Engineering a nanobody against a JetD domain protein

The target is a Haemophilus protein containing the C-terminal domain of the Wadjet protein JetD, and the sequence used may represent only one domain. The binding site combines helical surface with neighbouring loops, and presents both polar and hydrophobic side chains.

Target: MLGAGYGWQALAEAKWLNQCEIYYWGNLDTHGFAILDRLRRHFPHTISFLMDEETLLNYPYFWSKESKPKIENLTLLTEDELQLYLALQYHQFGKNVRLEQEFIPFSVVKSAIEKMTNSKNQEKK

Starting nanobody: QVQLVESGGGLVQPGRSLRLSCAASGYISSKSIMAWYRQAPGKQRELVASILRDYPPNYADSVKGRFTISRDNGKNTVYLQMNSLKPEDTAVYYCNVPPPDYWGQGTQVTVSS

The predicted pose of the binder on its target:
Amino acid sequence: MLGAGYGWQALAEAKWLNQCEIYYWGNLDTHGFAILDRLRRHFPHTISFLMDEETLLNYPYFWSKESKPKIENLTLLTEDELQLYLALQYHQFGKNVRLEQEFIPFSVVKSAIEKMTNSKNQEKK
Amino acid sequence: QVQLVESGGGLVQPGRSLRLSCAASGYISSKSIMAWYRQAPGKQRELVASILRDYPPNYADSVKGRFTISRDNGKNTVYLQMNSLKPEDTAVYYCNVPPPDYWGQGTQVTVSS
Repeated sequence: MLGAGYGWQALAEAKWLNQCEIYYWGNLDTHGFAILDRLRRHFPHTISFLMDEETLLNYPYFWSKESKPKIENLTLLTEDELQLYLALQYHQFGKNVRLEQEFIPFSVVKSAIEKMTNSKNQEKK
Repeated sequence: QVQLVESGGGLVQPGRSLRLSCAASGYISSKSIMAWYRQAPGKQRELVASILRDYPPNYADSVKGRFTISRDNGKNTVYLQMNSLKPEDTAVYYCNVPPPDYWGQGTQVTVSS
């Protein structure tokens, strides 16, 4: 499932998604992690990609400012996701820093998707 | 459980310095953020400074260049060196370590002639 922002909430009621692998890619900002947390309330098996510290730090030229950062505690993030959410919240990379997903080159997105599917196939072997 | 205890506050004249300390009882991960907040009377609590691993520390614009945060992981302690203090720096200063959201009880800093 490849979505940005809050338009995906209608899909959260689709029970057939519980039978699928779900990958989430959102903006690297506090809102993106809040959406991931909310998505996991319905689909606990959701896996994020390109929402990590390495991705943020690889594209500093494209950083912009998030206009109303989330301040809430998020309880369904992994340890690494939570550390990055808190680092954004505490301005460790600058005040209200965000990386919008649209600025990540398509070739990088394609490679990340291929790595996830290849890792899954290798685990079956 | 972790308990945070701030110290080093007091009454000082403008232009002087104070050093705040926050000692943690219990384990604090070297990957944790350690931060200082302050709250002036009638105002919301605001982030003053934060430190994460080896990254450059973050500072609020109002204190940048005057305050320095540092961390001693061996002593489970975070410090705030406050130089060139102004009356506007008058507040209760709180130590904070998330996650979980641990807070100290605060130490009063008053800058007045």

Residues are numbered sequentially along each chain, not by an antibody scheme. All structures and all changes in binding come from computation, and none has been checked by experiment.

At the start, target Y90 lies among nanobody I33, A35, Y37, L47, S50 and P98, and hydrogen bonds to nanobody N96. CDR2 reaches target E53, Q92 and F93, while CDR3 covers target L82 and L86. Below, mutations always belong to the nanobody and their contact partners to the target. Each mutant is built on the running best and compared with it.

The first mutant is I33S/D54G/Y55F. In CDR1, I33 rests against L86 and Y90. In CDR2, D54 has no steady partner, while Y55 hydrogen bonds to E53 and touches L57 and F93. The combination is predicted to be helpful and becomes the running best. S33 hydrogen bonds to Y90, G54 remains free, and F55 settles against A87, Q92 and F93. Nanobody K31 gains a salt bridge to E79, although S50 loses hydrogen bonds. Removing the tyrosine hydroxyl may let the ring favor a less polar patch, but no single mutation can be credited.

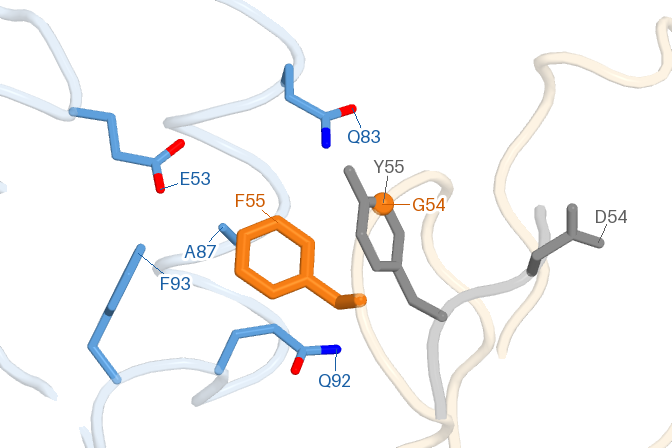
Y55F and D54G near target E53, A87, Q92 and F93, with the old binder overlaid on the new pose, old side chains gray, new ones orange and target residues blue. Throughout, dashed lines are the polar contacts of just the one model drawn; a bond that most other predictions lack is treated as absent in the text.

G54D/P98N/D101E restores the aspartate at noncontacting position 54 and alters CDR3, where P98 touches L86 and D101 touches N73. It is predicted to bind far more weakly, and no reliable complex emerges. Losing the rigid proline or the flexible glycine could unsettle a loop.

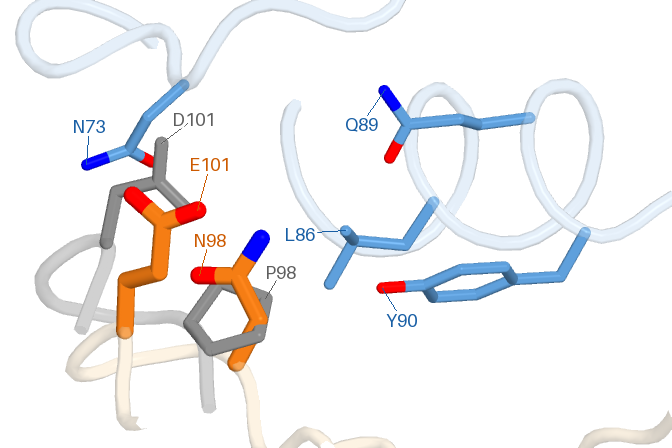
P98N and D101E with target N73, L86, Q89 and Y90.

S50I/P98W replaces the CDR2 serine beside Y90 and the proline beside L86. The pair is predicted to be very harmful, leaving the binding mode uncertain. Both replacements are bulkier, so crowding is plausible at either position.

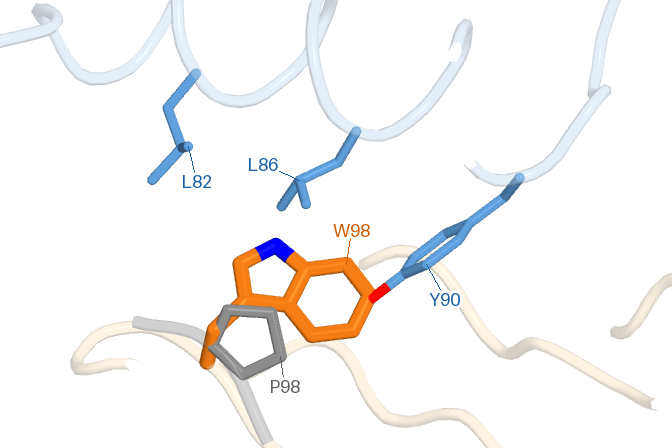
P98W overlaid on the earlier pose, near target L82, L86 and Y90.

S29D/P98R changes a CDR1 serine with no steady contact, along with the same proline. This mutant is predicted to bind more tightly and is carried forward. D29 stays clear of the target, while R98 keeps the L86 contact and hydrogen bonds to Q89. Arginine's flexible hydrocarbon stem and polar tip may suit this mixed surface, although D29 could also contribute.

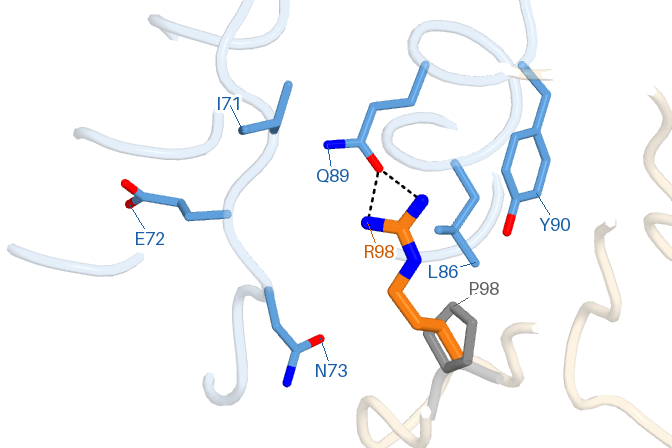
P98R among target I71, N73, L86, Q89 and Y90.

S50N changes only the serine beside Y90, and is predicted to be harmful. N50 still touches the ring and nanobody F55 gains contacts, but the hydrogen bonds from S33 to Y90 and R98 to Q89 disappear. Together with the isoleucine mutant, this suggests little spare room at position 50.

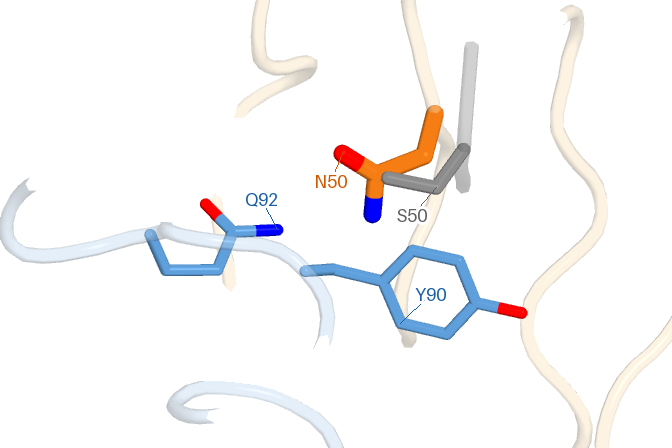
S50N beside target Y90 and Q92.

F55N/N58F/P99M alters the ring against A87, Q92 and F93, a CDR2 asparagine bonded to the Y90 backbone, and a CDR3 proline touching L82. Much weaker binding is predicted, with no dependable placement of the nanobody. The mutant gives up an aromatic surface, a hydrogen-bonding amide and a loop constraint together, and any could matter.

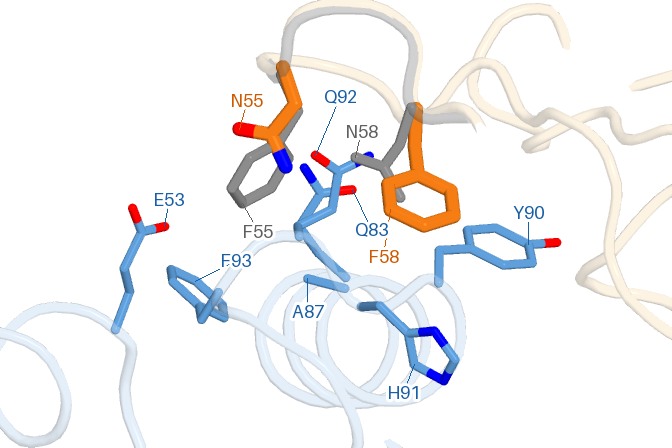
F55N and N58F overlaid on the earlier pose, near target A87, Y90, H91, Q92 and F93.

L52V shortens a CDR2 side chain lying against Q83, L86, A87 and Y90. It is predicted to be very helpful and becomes the running best. V52 retains L86, A87 and Y90. Elsewhere, nanobody K31 gains a backbone hydrogen bond with Q83, Y37 returns to Y90, and L47 reaches H91. The smaller side chain probably lets the surfaces fit together better, outweighing the loss of the S33 and R98 hydrogen bonds.

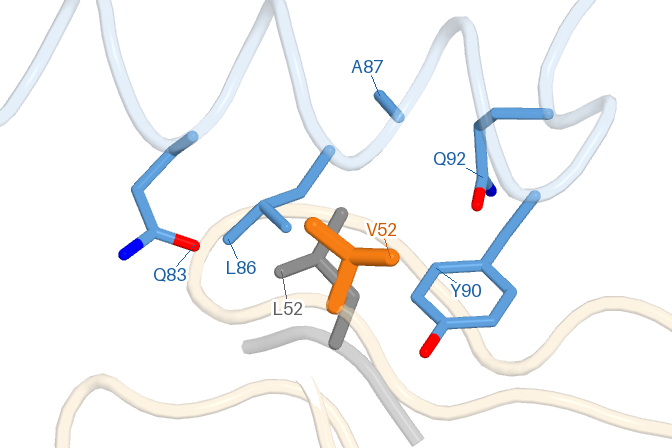
L52V against target Q83, L86, A87 and Y90.

In K31Q/P56S, the CDR1 lysine touches E79, and the CDR2 proline has a backbone hydrogen bond with Q92. The prediction is for far weaker binding, without a credible complex. Losing a positive charge near E79, or loosening CDR2, may be responsible.

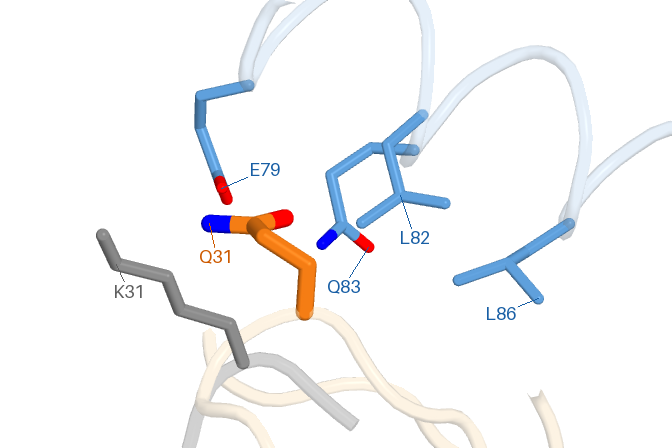
K31Q overlaid on the earlier pose, near target E79, L82, Q83 and L86.

F55W/N96Y enlarges the ring that now spans E53, Q83, L84, A87, Q92 and F93, and replaces the CDR3 asparagine bonded to Y90. It is predicted to bind more weakly. W55 keeps most of its patch and reaches L57, but Y96 touches Y90 without the hydrogen bond. Nanobody L47 and N58 lose their hold on H91, while S33 and R98 gain hydrogen bonds. The larger rings may shift the fit unfavorably despite those gains.

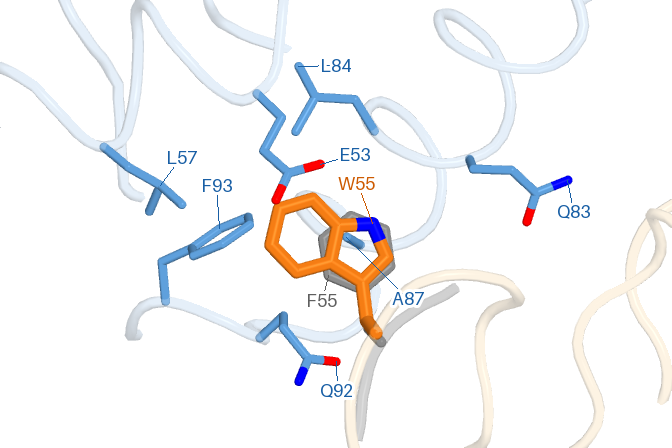
F55W among target E53, L57, L84, A87, Q92 and F93.

R98H replaces the arginine, which now lies along I71 and Y90. This single change is predicted to be very harmful. H98 touches only N73, and nanobody R53 loses its backbone hydrogen bond with Q83. Histidine is shorter and usually uncharged, and apparently cannot span the same surface.

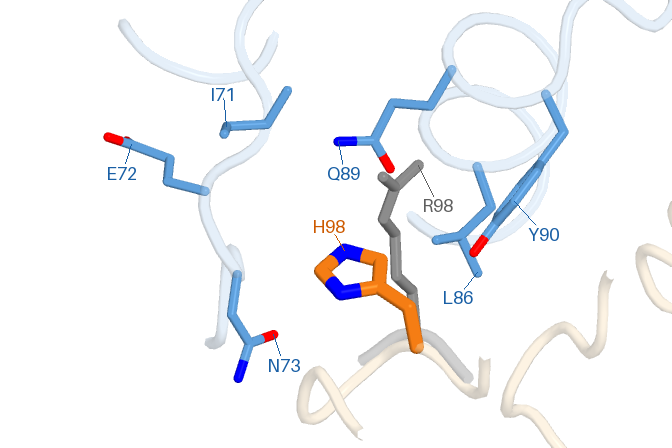
R98H near target I71, N73 and Y90.

V52F puts an aromatic ring where valine meets L86, A87 and Y90. It is predicted to bind far more weakly, and no convincing arrangement is found. Since even leucine is less favorable than valine, phenylalanine probably overfills the space.

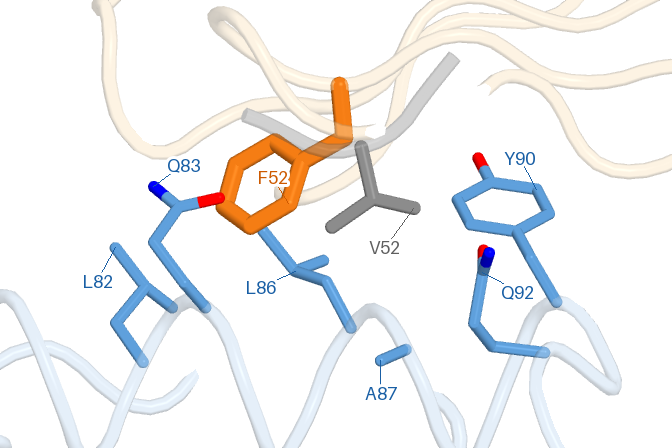
V52F overlaid on the earlier pose, against target L86, A87 and Y90.

V52A/R53S/P56L shrinks that valine, removes the CDR2 arginine lying against Q83, and replaces the proline next to Q92. The set is predicted to be very harmful, and the complex becomes uncertain. Alanine may underfill the space, but the other mutations could equally disturb the loop.

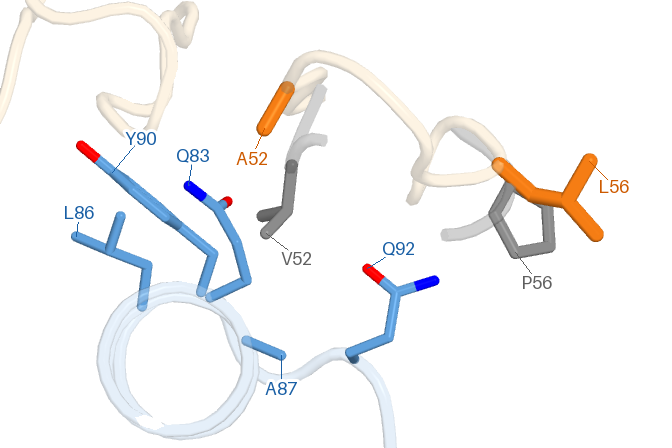
V52A and P56L overlaid on the earlier pose, near target L86, A87, Y90 and Q92.

N96R changes only the asparagine that hydrogen bonds to Y90. Far weaker binding is predicted, with no trustworthy docking. Arginine can also donate hydrogen bonds, but its length and charge probably fit poorly so close to the enclosed tyrosine.

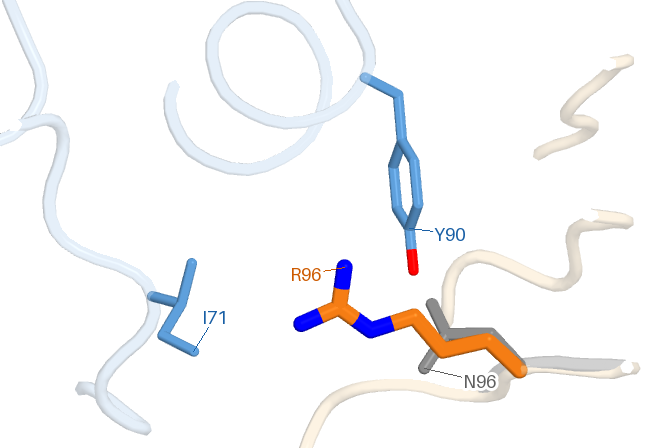
N96R overlaid on the earlier pose, near target I71 and Y90.

F55S/R98N substitutes small polar residues for the ring beside A87 and F93 and the arginine along I71 and Y90. It is predicted to be very harmful, and no clear binding mode remains. Both mutations likely remove useful contact surface.

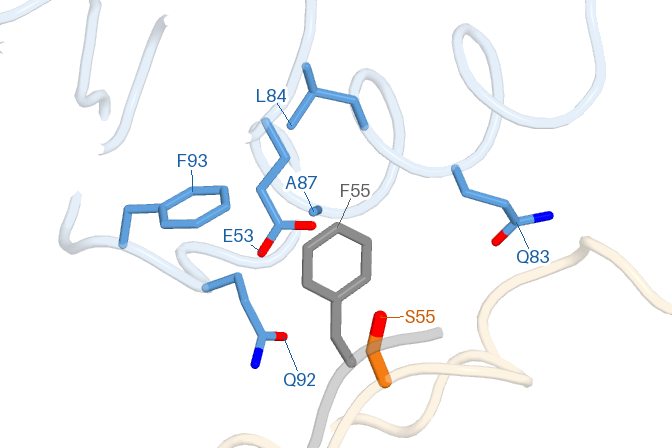
F55S overlaid on the earlier pose, near target L84, A87, Q92 and F93.

F55W/N96R again changes the ring beside F93 and the asparagine bonded to Y90. It is predicted to bind much more weakly and yields no reliable complex. N96R does this alone, so the result says little about tryptophan.

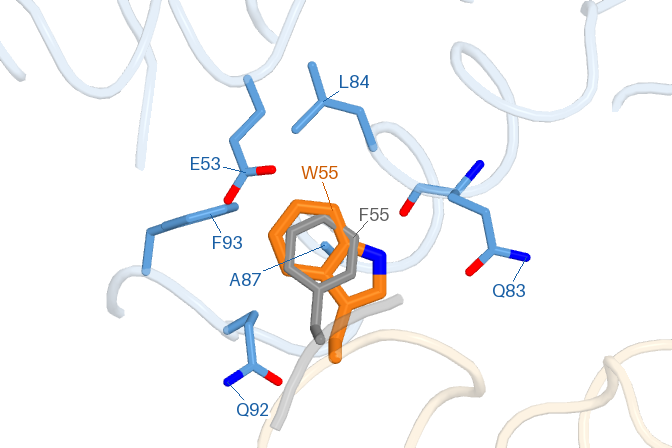
F55W with target E53, L84, A87, Q92 and F93.

R53L/V97I replaces the arginine that meets Q83 through both contact and a backbone hydrogen bond, and a CDR3 valine that only grazes Y90. The pair is predicted to be harmful. I97 remains marginal, L53 scarcely reaches Q83, and nanobody K31 also loses its backbone bond there. A weaker hold on Q83 is the likely cause, though neither mutation is tested alone.

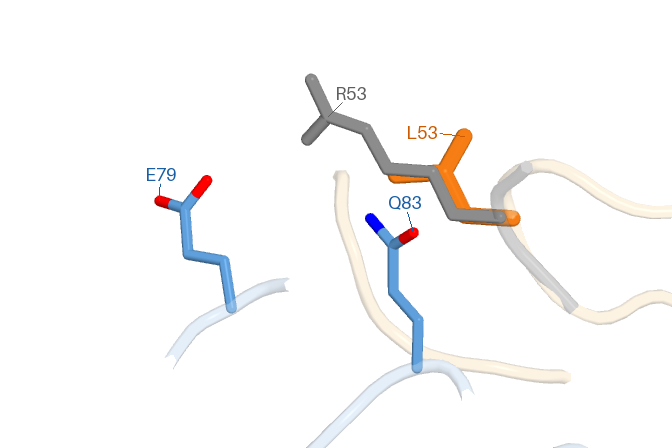
R53L near target E79 and Q83.

V52R/F55L changes the valine against L86, A87 and Y90 and the ring beside Q92 and F93. It is predicted to be very harmful, with no well-defined complex. Arginine would bring bulk and charge into a tight hydrophobic space, while leucine offers less surface than phenylalanine.

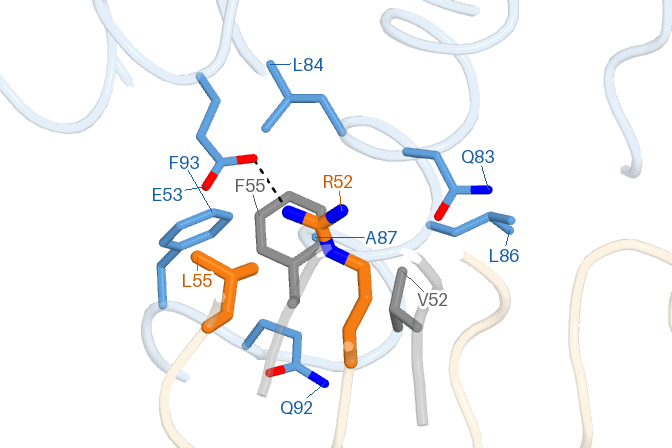
F55L and V52R overlaid on the earlier pose, near target L86, A87, Q92 and F93.

The best design overall carries S29D/I33S/L52V/D54G/Y55F/P98R. It is predicted to bind far more tightly than the starting nanobody, and its interface is modelled with confidence.

Final nanobody: QVQLVESGGGLVQPGRSLRLSCAASGYIDSKSSMAWYRQAPGKQRELVASIVRGFPPNYADSVKGRFTISRDNGKNTVYLQMNSLKPEDTAVYYCNVRPPDYWGQGTQVTVSS

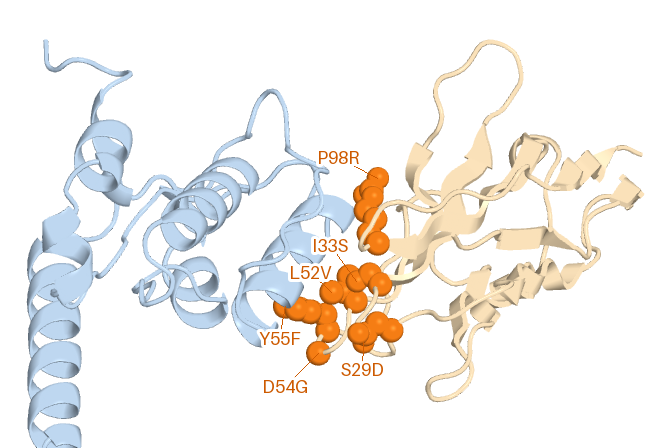
The final complex, with the target pale blue, the nanobody pale orange and side chains that differ from the start as orange spheres.

The predictions favor a binder that encloses target Y90 and covers the adjacent L86 and A87. Around these residues, the nanobody does best with a compact hydrophobic valine at 52, a small serine at 50 and a hydrogen-bonding asparagine at 96, supported by S33, A35, Y37 and L47. Every larger side chain tried at 50, 52 or 96 belongs to a less favorable design.

Farther out, the models favor phenylalanine at nanobody position 55 for the patch around target L84, A87, Q92 and F93, and a long, flexible arginine at 98 along target I71 and Y90. Nanobody K31, R53, P56 and N58 supply hydrogen bonds involving backbone atoms at target Q83 and Y90 through Q92. They appear worth keeping, although the evidence for them and for F55 comes from combined mutations. The changes to avoid are those that crowd target Y90, remove the aromatic ring at nanobody position 55, or put histidine in place of R98.